# A helical minibinder against HypA

The binding site on HypA, a hydrogenase maturation factor from Gammaproteobacteria, posed a problem of mixed chemistry. A phenylalanine and a methionine lay exposed on a helix, surrounded by acidic and basic side chains. Covering such a patch is generally favorable, but taking water away from the neighboring charges has a cost unless they find new partners.

Target sequence: MHELSVVRALLTRLKPYQHREIRRITVEVGTMSCVDGERLQFCFDMVKEEAGLSGAELVIQVVPARAECRHCGRHFTPDKAGDACPCSSHDYTLTSGRQLLLTEIGFG

Starting binder: QSARERLAARLSRLFERHREFIRRAGDEGLERVLRSFEDLGRKYAREFYDLERGEELPEPFRAAAEEVREIAAQ

Modelled complex:
Amino acid sequence: MHELSVVRALLTRLKPYQHREIRRITVEVGTMSCVDGERLQFCFDMVKEEAGLSGAELVIQVVPARAECRHCGRHFTPDKAGDACPCSSHDYTLTSGRQLLLTEIGFG
Amino acid sequence: QSARERLAARLSRLFERHREFIRRAGDEGLERVLRSFEDLGRKYAREFYDLERGEELPEPFRAAAEEVREIAAQ
């Protein structure tokens, strides 16, 4: 359900470009974005023909999270919410990994 | 082809492309997939099948739900 809503928002972002044939849509999905790339792909494929995008392929690029620990200053990659810094602290700030971004539209 | 035949063909292509995702979905994932079909089916019901609120979805959607359950059981 969440991923279907994301696809609908994506379709709104694509509408101004549909006077051209869209062949590729590239989306960055951060590992901390709460969006599952496989489910997003499924939802896009479910609706793309109705949206007039049957020739388009959704390309999902998964972006690992980066964090900066406020305790030790180390930069690290948490795999999931709640992971600790290697120093065992949970006191950190994500510097990236929450993105859900349309980064490229490829035309035919 | 009729709108119903086009929808059935689209659903078959979707399942074939995503067979492994459906098979791996687990109970929560399967429920999300089936709810998405229900939402899509209600949109098509108003445009193509003349359904009123509360009526059962037409055969392509019912067949789709059964096929998804069959794939998930593999």
């Amino acid at each position: 359900m969440h991923e279907l809503s994301v696809v609908r928002a994506l379709l709104t972002r694509l509408k101004p470009y549909q006077h051209r044939e869209i062949r590729r849509i590239t989306v960055e999905v951060g590992t901390m974005s709460c969006v599952d790339g496989e489910r997003l792909q499924f939802c896009f494929d479910m609706v793309k023909e109705e949206a007039g995008l049957s020739g388009a392929e959704l390309v999902i690029q998964v972006v690992p999270a980066r964090a900066e620990c406020r305790h030790c200053g180390r930069h690290f990659t948490p795999d999931k919410a709640g992971d600790a810094c290697p120093c065992s602290s949970h006191d950190y700030t994500l510097t990236s990994g929450r993105q859900l971004l349309l980064t490229e539209i490829g035309f035919g | 082809q009729s709108a119903r035949e086009r929808l059935a063909a689209r659903l078959s292509r979707l399942f074939e492309r995503h067979r492994e995702f459906i098979r791996r979905a687990g109970d929560e994932g399967l429920e999300r997939v089936l709810r998405s079909f229900e939402d899509l089916g209600r949109k098509y019901a108003r445009e193509f099948y003349d359904l009123e609120r509360g009526e059962e979805l037409p055969e392509p959607f019912r067949a789709a739900a059964e096929e998804v359950r069959e794939i998930a059981a593999q």

All structures and binding effects described here were computed by a prediction model, and none was measured in the laboratory. Each candidate was made from, and compared with, the best design so far, called the baseline.

## Around target R39

The first candidate combined F21Y/K43M. Binder F21, on helix 1, had rested against target E38, R39 and F42, while binder K43, on helix 2, only grazed target E50. The pair was predicted to impair binding. Y21 kept the same neighbors and added a hydrogen bond to target R39, and M43 lay against target R8, but binder F37 lost contact with target F42. That loss may have outweighed the gains, though neither change could be blamed individually.

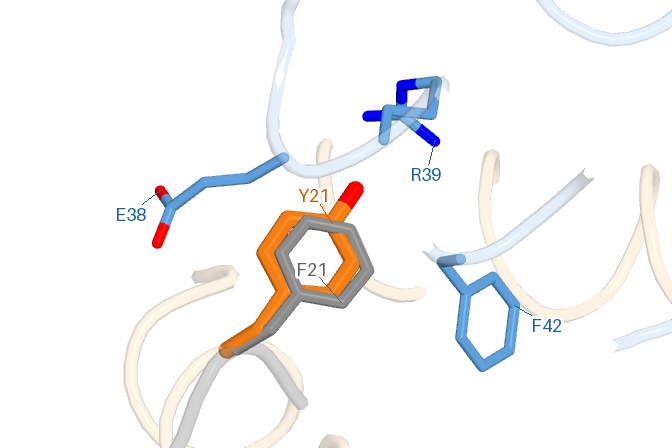
Binder F21Y beside target E38, R39 and F42, with the old side chain in gray, the new one in orange and target residues in blue. Dashes in these pictures mark polar contacts in a single prediction; the text goes by what most predictions agree on, which may be fewer bonds.

R32A shortened a binder arginine that had formed a salt bridge with target E3 and leaned on target R39 despite their shared charge. The predicted effect was negative. A32 made only a glancing contact with target M1, suggesting that the arginine's pairing and packing were worth more than relief from repulsion.

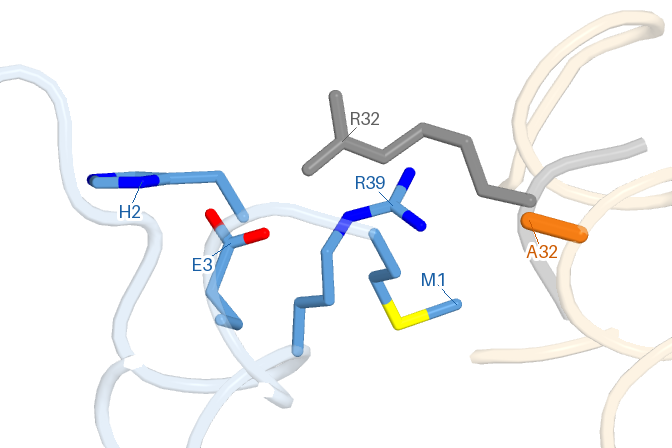
Binder R32A with target M1, H2, E3 and R39.

R32S/R35N replaced the same partner of target E3 and R39, along with binder R35, which had no lasting contact with the target. This candidate was also predicted to impair binding. S32 hydrogen-bonded to target R39, and N35 stayed out of the interface. As with alanine, a short side chain probably could not replace the arginine's reach, although R35N may have contributed.

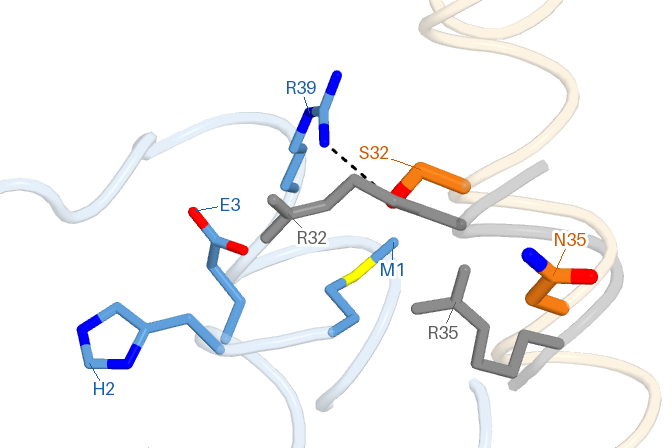
Binder R32S/R35N with target M1, H2, E3 and R39.

## From target F42 and M46 to the E50 edge

F37W enlarged a binder ring that had sat against target F42 and M46. The predicted effect was strongly negative. The model found no reliable placement for this binder, so its contacts were unknown. The bulkier indole may not have fitted the space between binder and target.

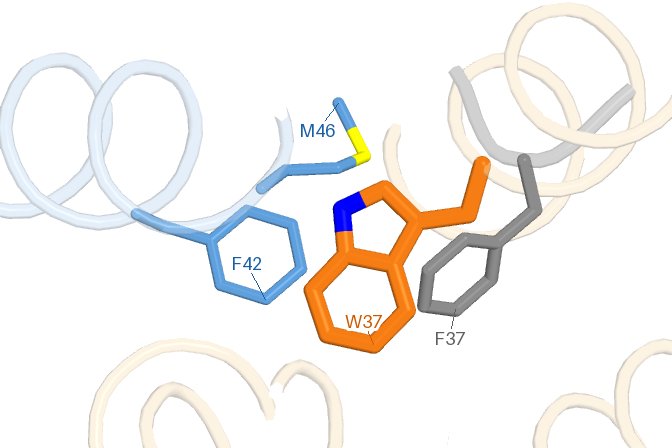
Binder F37W, laid onto the baseline pose, with target F42 and M46.

K43R kept the positive charge of the binder lysine that brushed target E50. It was predicted to impair binding. The arrangement of the complex became uncertain, leaving no contacts to explain the cost of so conservative a change.

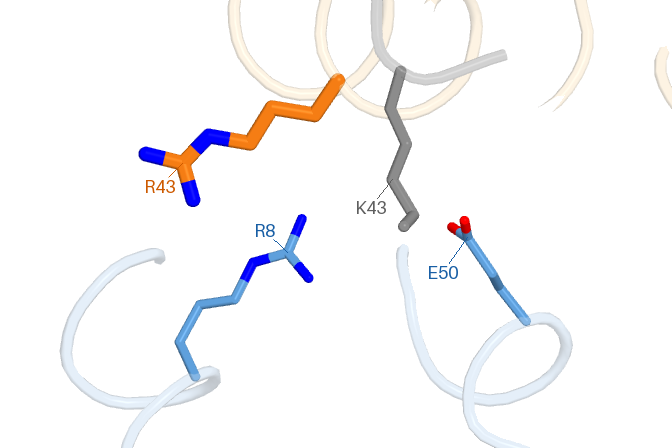
Binder K43R with target R8 and E50.

Binder Y44 had lain against target E50, and Y44H gave it a smaller, more polar ring. The predicted effect was negative. H44 still touched target E50 and now hydrogen-bonded to it. An exposed hydrogen bond competes with water, so it may have repaid less than the broader tyrosine ring had provided.

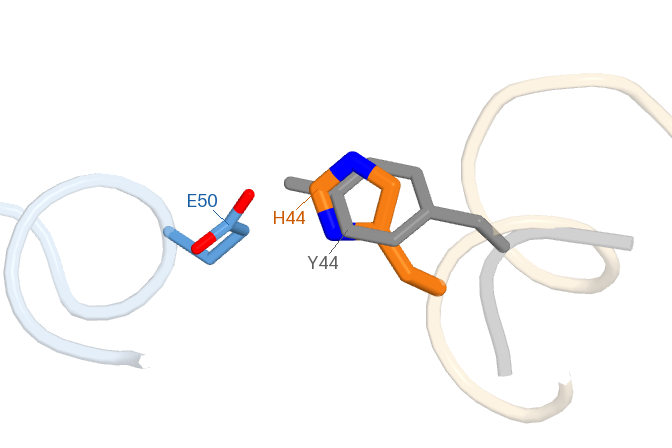
Binder Y44H beside target E50.

## Binder helix 1 and the acidic rim

F21Q put a flexible amide in place of the binder ring that covered target E38, R39 and F42. This was predicted to impair binding severely, and no dependable pose emerged. Phenylalanine can lie against both another ring and the carbon stems of charged residues, a role that glutamine probably filled poorly.

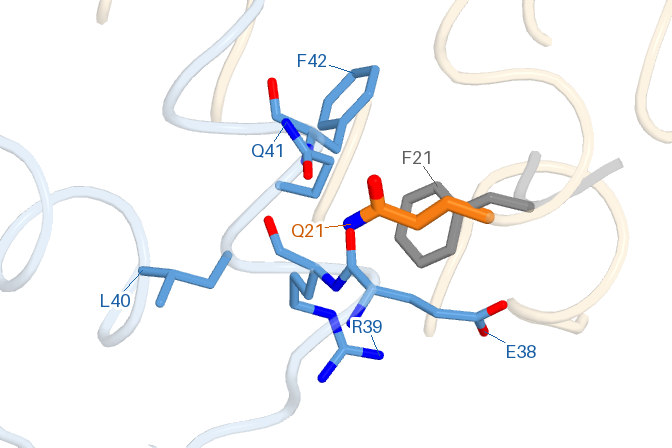
Binder F21Q, superimposed on the baseline pose, with target E38, R39, Q41 and F42.

Toward the other end of the helix, R10Y replaced a binder arginine that had lain along target E49 and formed a salt bridge with it. A large negative effect was predicted. The binder could not be placed with confidence, plausibly because a rigid, neutral ring could not reproduce the arginine's flexible reach and charge pairing.

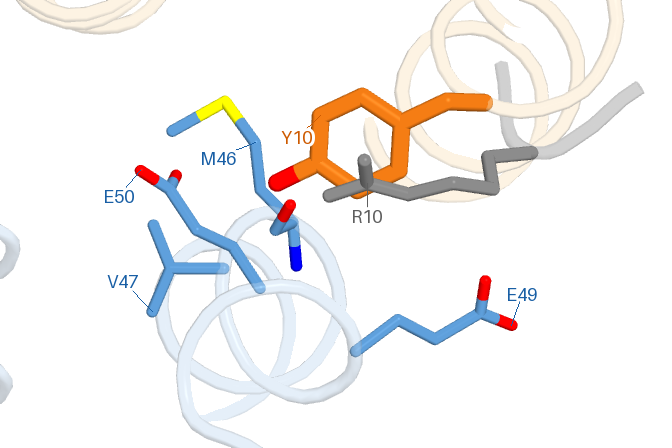
Binder R10Y, laid onto the baseline pose, with target M46, V47, E49 and E50.

F21R/S36V altered both the binder ring over target E38, R39 and F42 and a binder serine touching target M46. Together they were predicted to impair binding greatly. The pose was unresolved. Arginine might have paired with target E38, but it would also have brought positive charge beside target R39 and the nonpolar F42. The valine's share could not be separated.

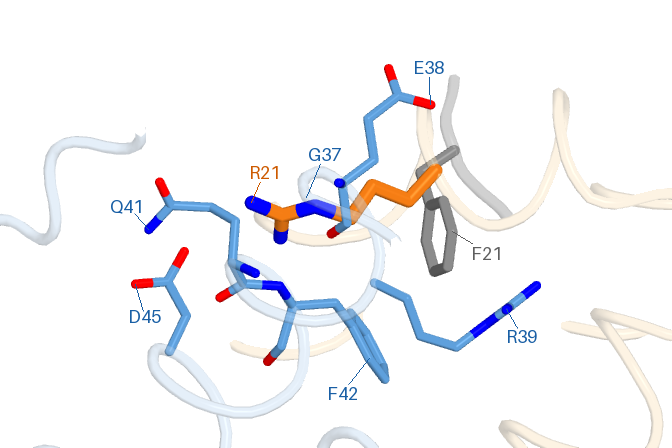
Binder F21R, overlaid on the baseline pose, near target E38, R39, F42 and D45.

R24E reversed the charge of a binder residue that had formed a salt bridge with target E38. Its predicted effect was strongly negative. No trustworthy complex was obtained, and the likely cause was that an attraction had become a repulsion between carboxylates.

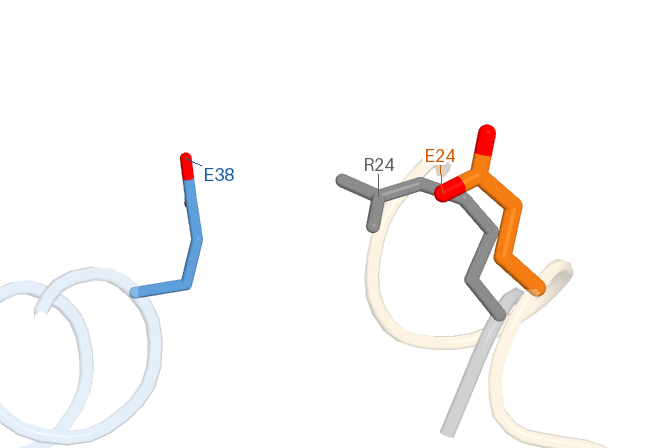
Binder R24E beside target E38.

R17E/D39E came next. Binder R17 had rested on target D45 and formed salt bridges with target D45 and E57, while lying near the positive target K48. Binder D39 had no persistent contact. The pair was predicted to impair binding sharply, and the binder's position was left uncertain. Facing the target's acids with another acid seemed the likelier cause, though neither change was tested alone. The starting design remained the baseline.

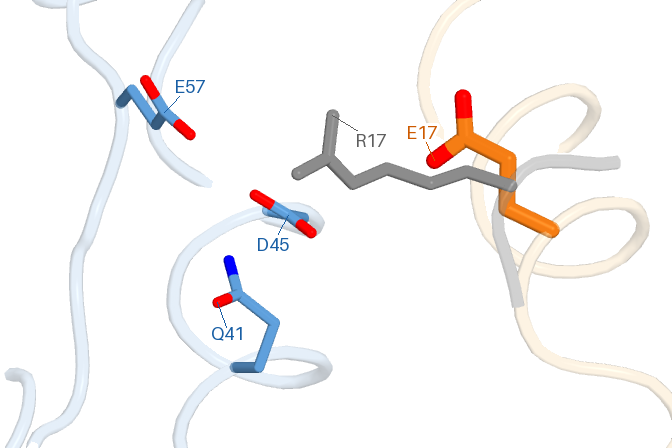
Binder R17E with target Q41, D45 and E57.

## The nonpolar patch and the flank at target R8

L11F/F37I added a ring to helix 1 and removed one from helix 2. Binder L11 had made no consistent target contact, whereas binder F37 had touched target F42 and M46. The combination was predicted to improve binding and became the baseline. F11 now pressed on target M46, I37 only skimmed it, and binder L40 gained contact with target V47. Approaching the methionine from helix 1 may have let helix 2 settle more favorably, but the credit belonged to the pair.

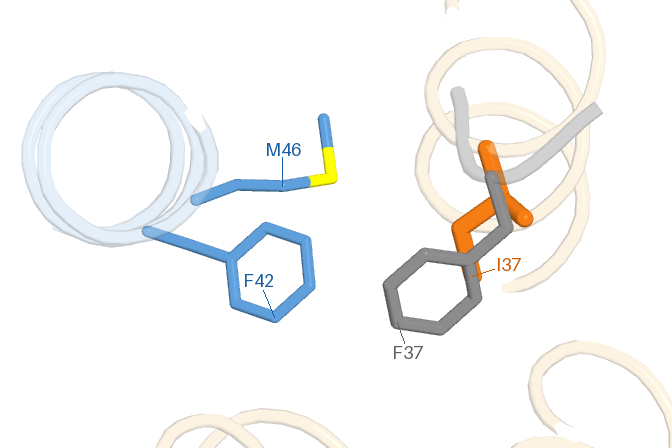
Binder F37I with target F42 and M46.

On this baseline, F21S/D39W shrank the binder ring over target E38, R39 and F42 and enlarged a binder aspartate that lightly touched target L4 and R8. The predicted effect was negative. S21 reached only target E38, while W39 lay against target L4 and R8. Binder S36 regained contact with target M46, but binder F11 came away from that methionine, and binder L40 from target V47. The new packing at the flank apparently did not make up for losses at the center.

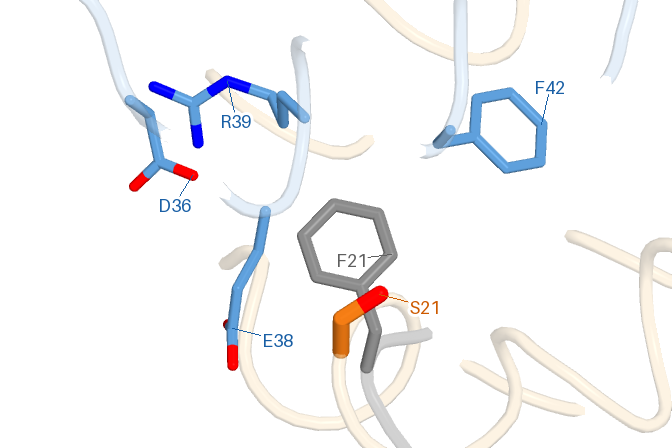
Binder F21S with target D36, E38, R39 and F42.

K43R was tried again, now that the binder lysine just reached target R8. Predicted binding was essentially unchanged, and the lysine stayed. R43 lay against target R8, where closer packing and repulsion between like charges may have roughly canceled.

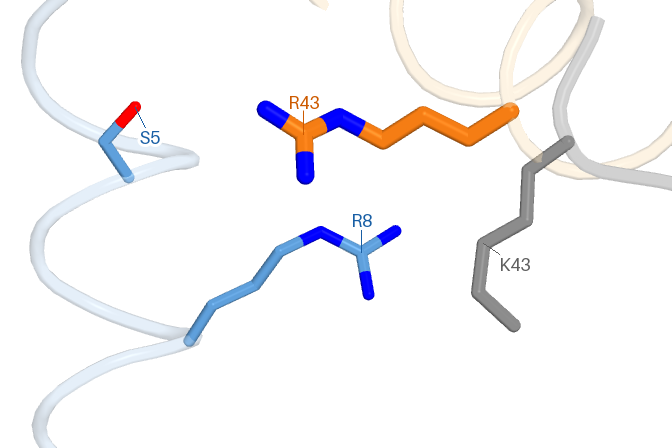
Binder K43R with target S5 and R8.

F21I exchanged the binder ring on target E38, R39 and F42 for a branched aliphatic side chain. It was predicted to impair binding severely, with no reliable pose to inspect. Since isoleucine is also nonpolar, the result suggested that this position depended on the length and flat shape of phenylalanine as well as its hydrophobicity.

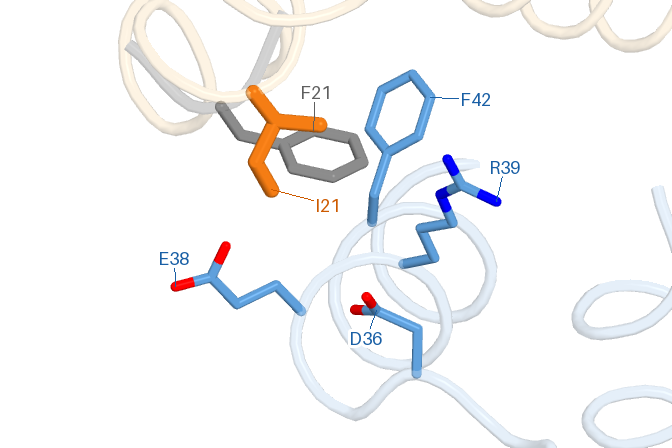
Binder F21I with target D36, E38, R39 and F42.

L40Y placed an aromatic ring where the binder leucine had contacted target M46 and V47. The predicted effect was positive, and the change joined the baseline. Y40 preserved those contacts and extended to target E50, with which it formed a hydrogen bond. Binder K43 also settled against target R8. Tyrosine probably suited this boundary because its ring could cover nonpolar surface while its hydroxyl met the acidic rim.

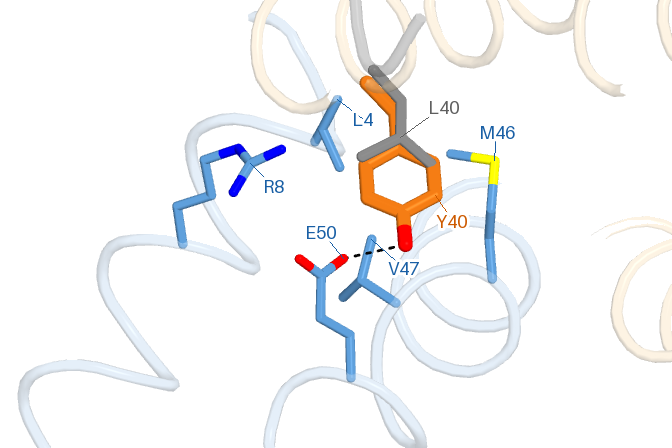
Binder L40Y with target L4, R8, M46, V47 and E50.

With binder Y40 in place, K43R replaced a lysine that already leaned on the similarly charged target R8. The predicted effect was about neutral, so the change was not kept. R43 showed the same packing and the same closeness of positive charges, apparently offering nothing new.

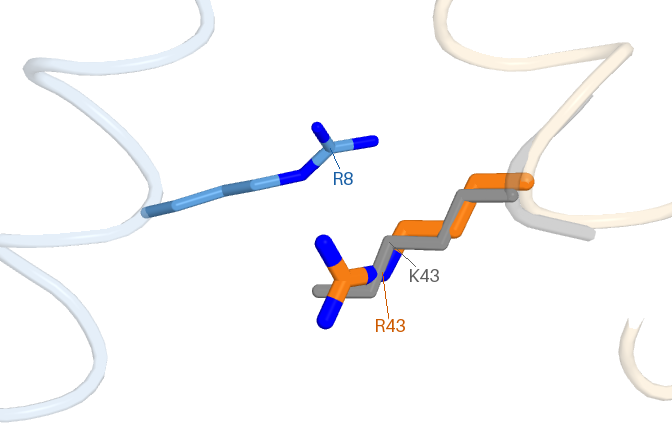
Binder K43R beside target R8.

## The interface as a whole

The best design carried L11F/F37I/L40Y. Together these changes were predicted to improve binding greatly over the start, and the interface was modeled with confidence.

Final binder: QSARERLAARFSRLFERHREFIRRAGDEGLERVLRSIEDYGRKYAREFYDLERGEELPEPFRAAAEEVREIAAQ

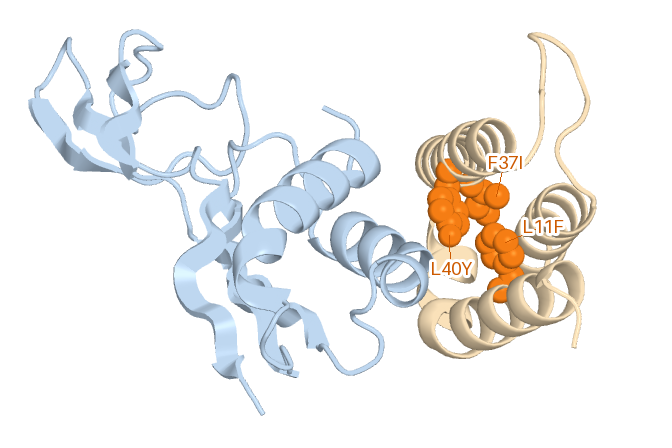
The final complex, with the target in pale blue, the binder in pale orange and side chains that differ from the start as orange spheres.

The predictions favored a largely aromatic and nonpolar cover for the target's central patch. Binder L14, F15, H18, F21 and V33 surrounded target F42, while binder F11, L14 and Y40 covered target M46. Phenylalanine was preferred at binder position 21, where every candidate with a replacement fared worse. Phenylalanine at 11 was favored jointly with isoleucine at 37, and tyrosine at 40 linked the patch to target E50, which binder Y44 also touched.

Along the acidic rim, the predictions favored long, positive side chains. In the final model, binder R13, R17 and R24 paired with target E49, D45 and E38, respectively, and binder H18 hydrogen-bonded to target D45, although R13 and H18 were never varied. Binder R10 lay along target E49 and hydrogen-bonded to the backbone of target M46, while binder R32 rested on target R39.

The predictions argued against acids facing that rim, tyrosine at binder position 10, short side chains at 32 and tryptophan at 37, and they showed no benefit from arginine at 43. An added hydrogen bond was not enough in itself: the favored one came from a side chain that kept the existing nonpolar contacts and extended them.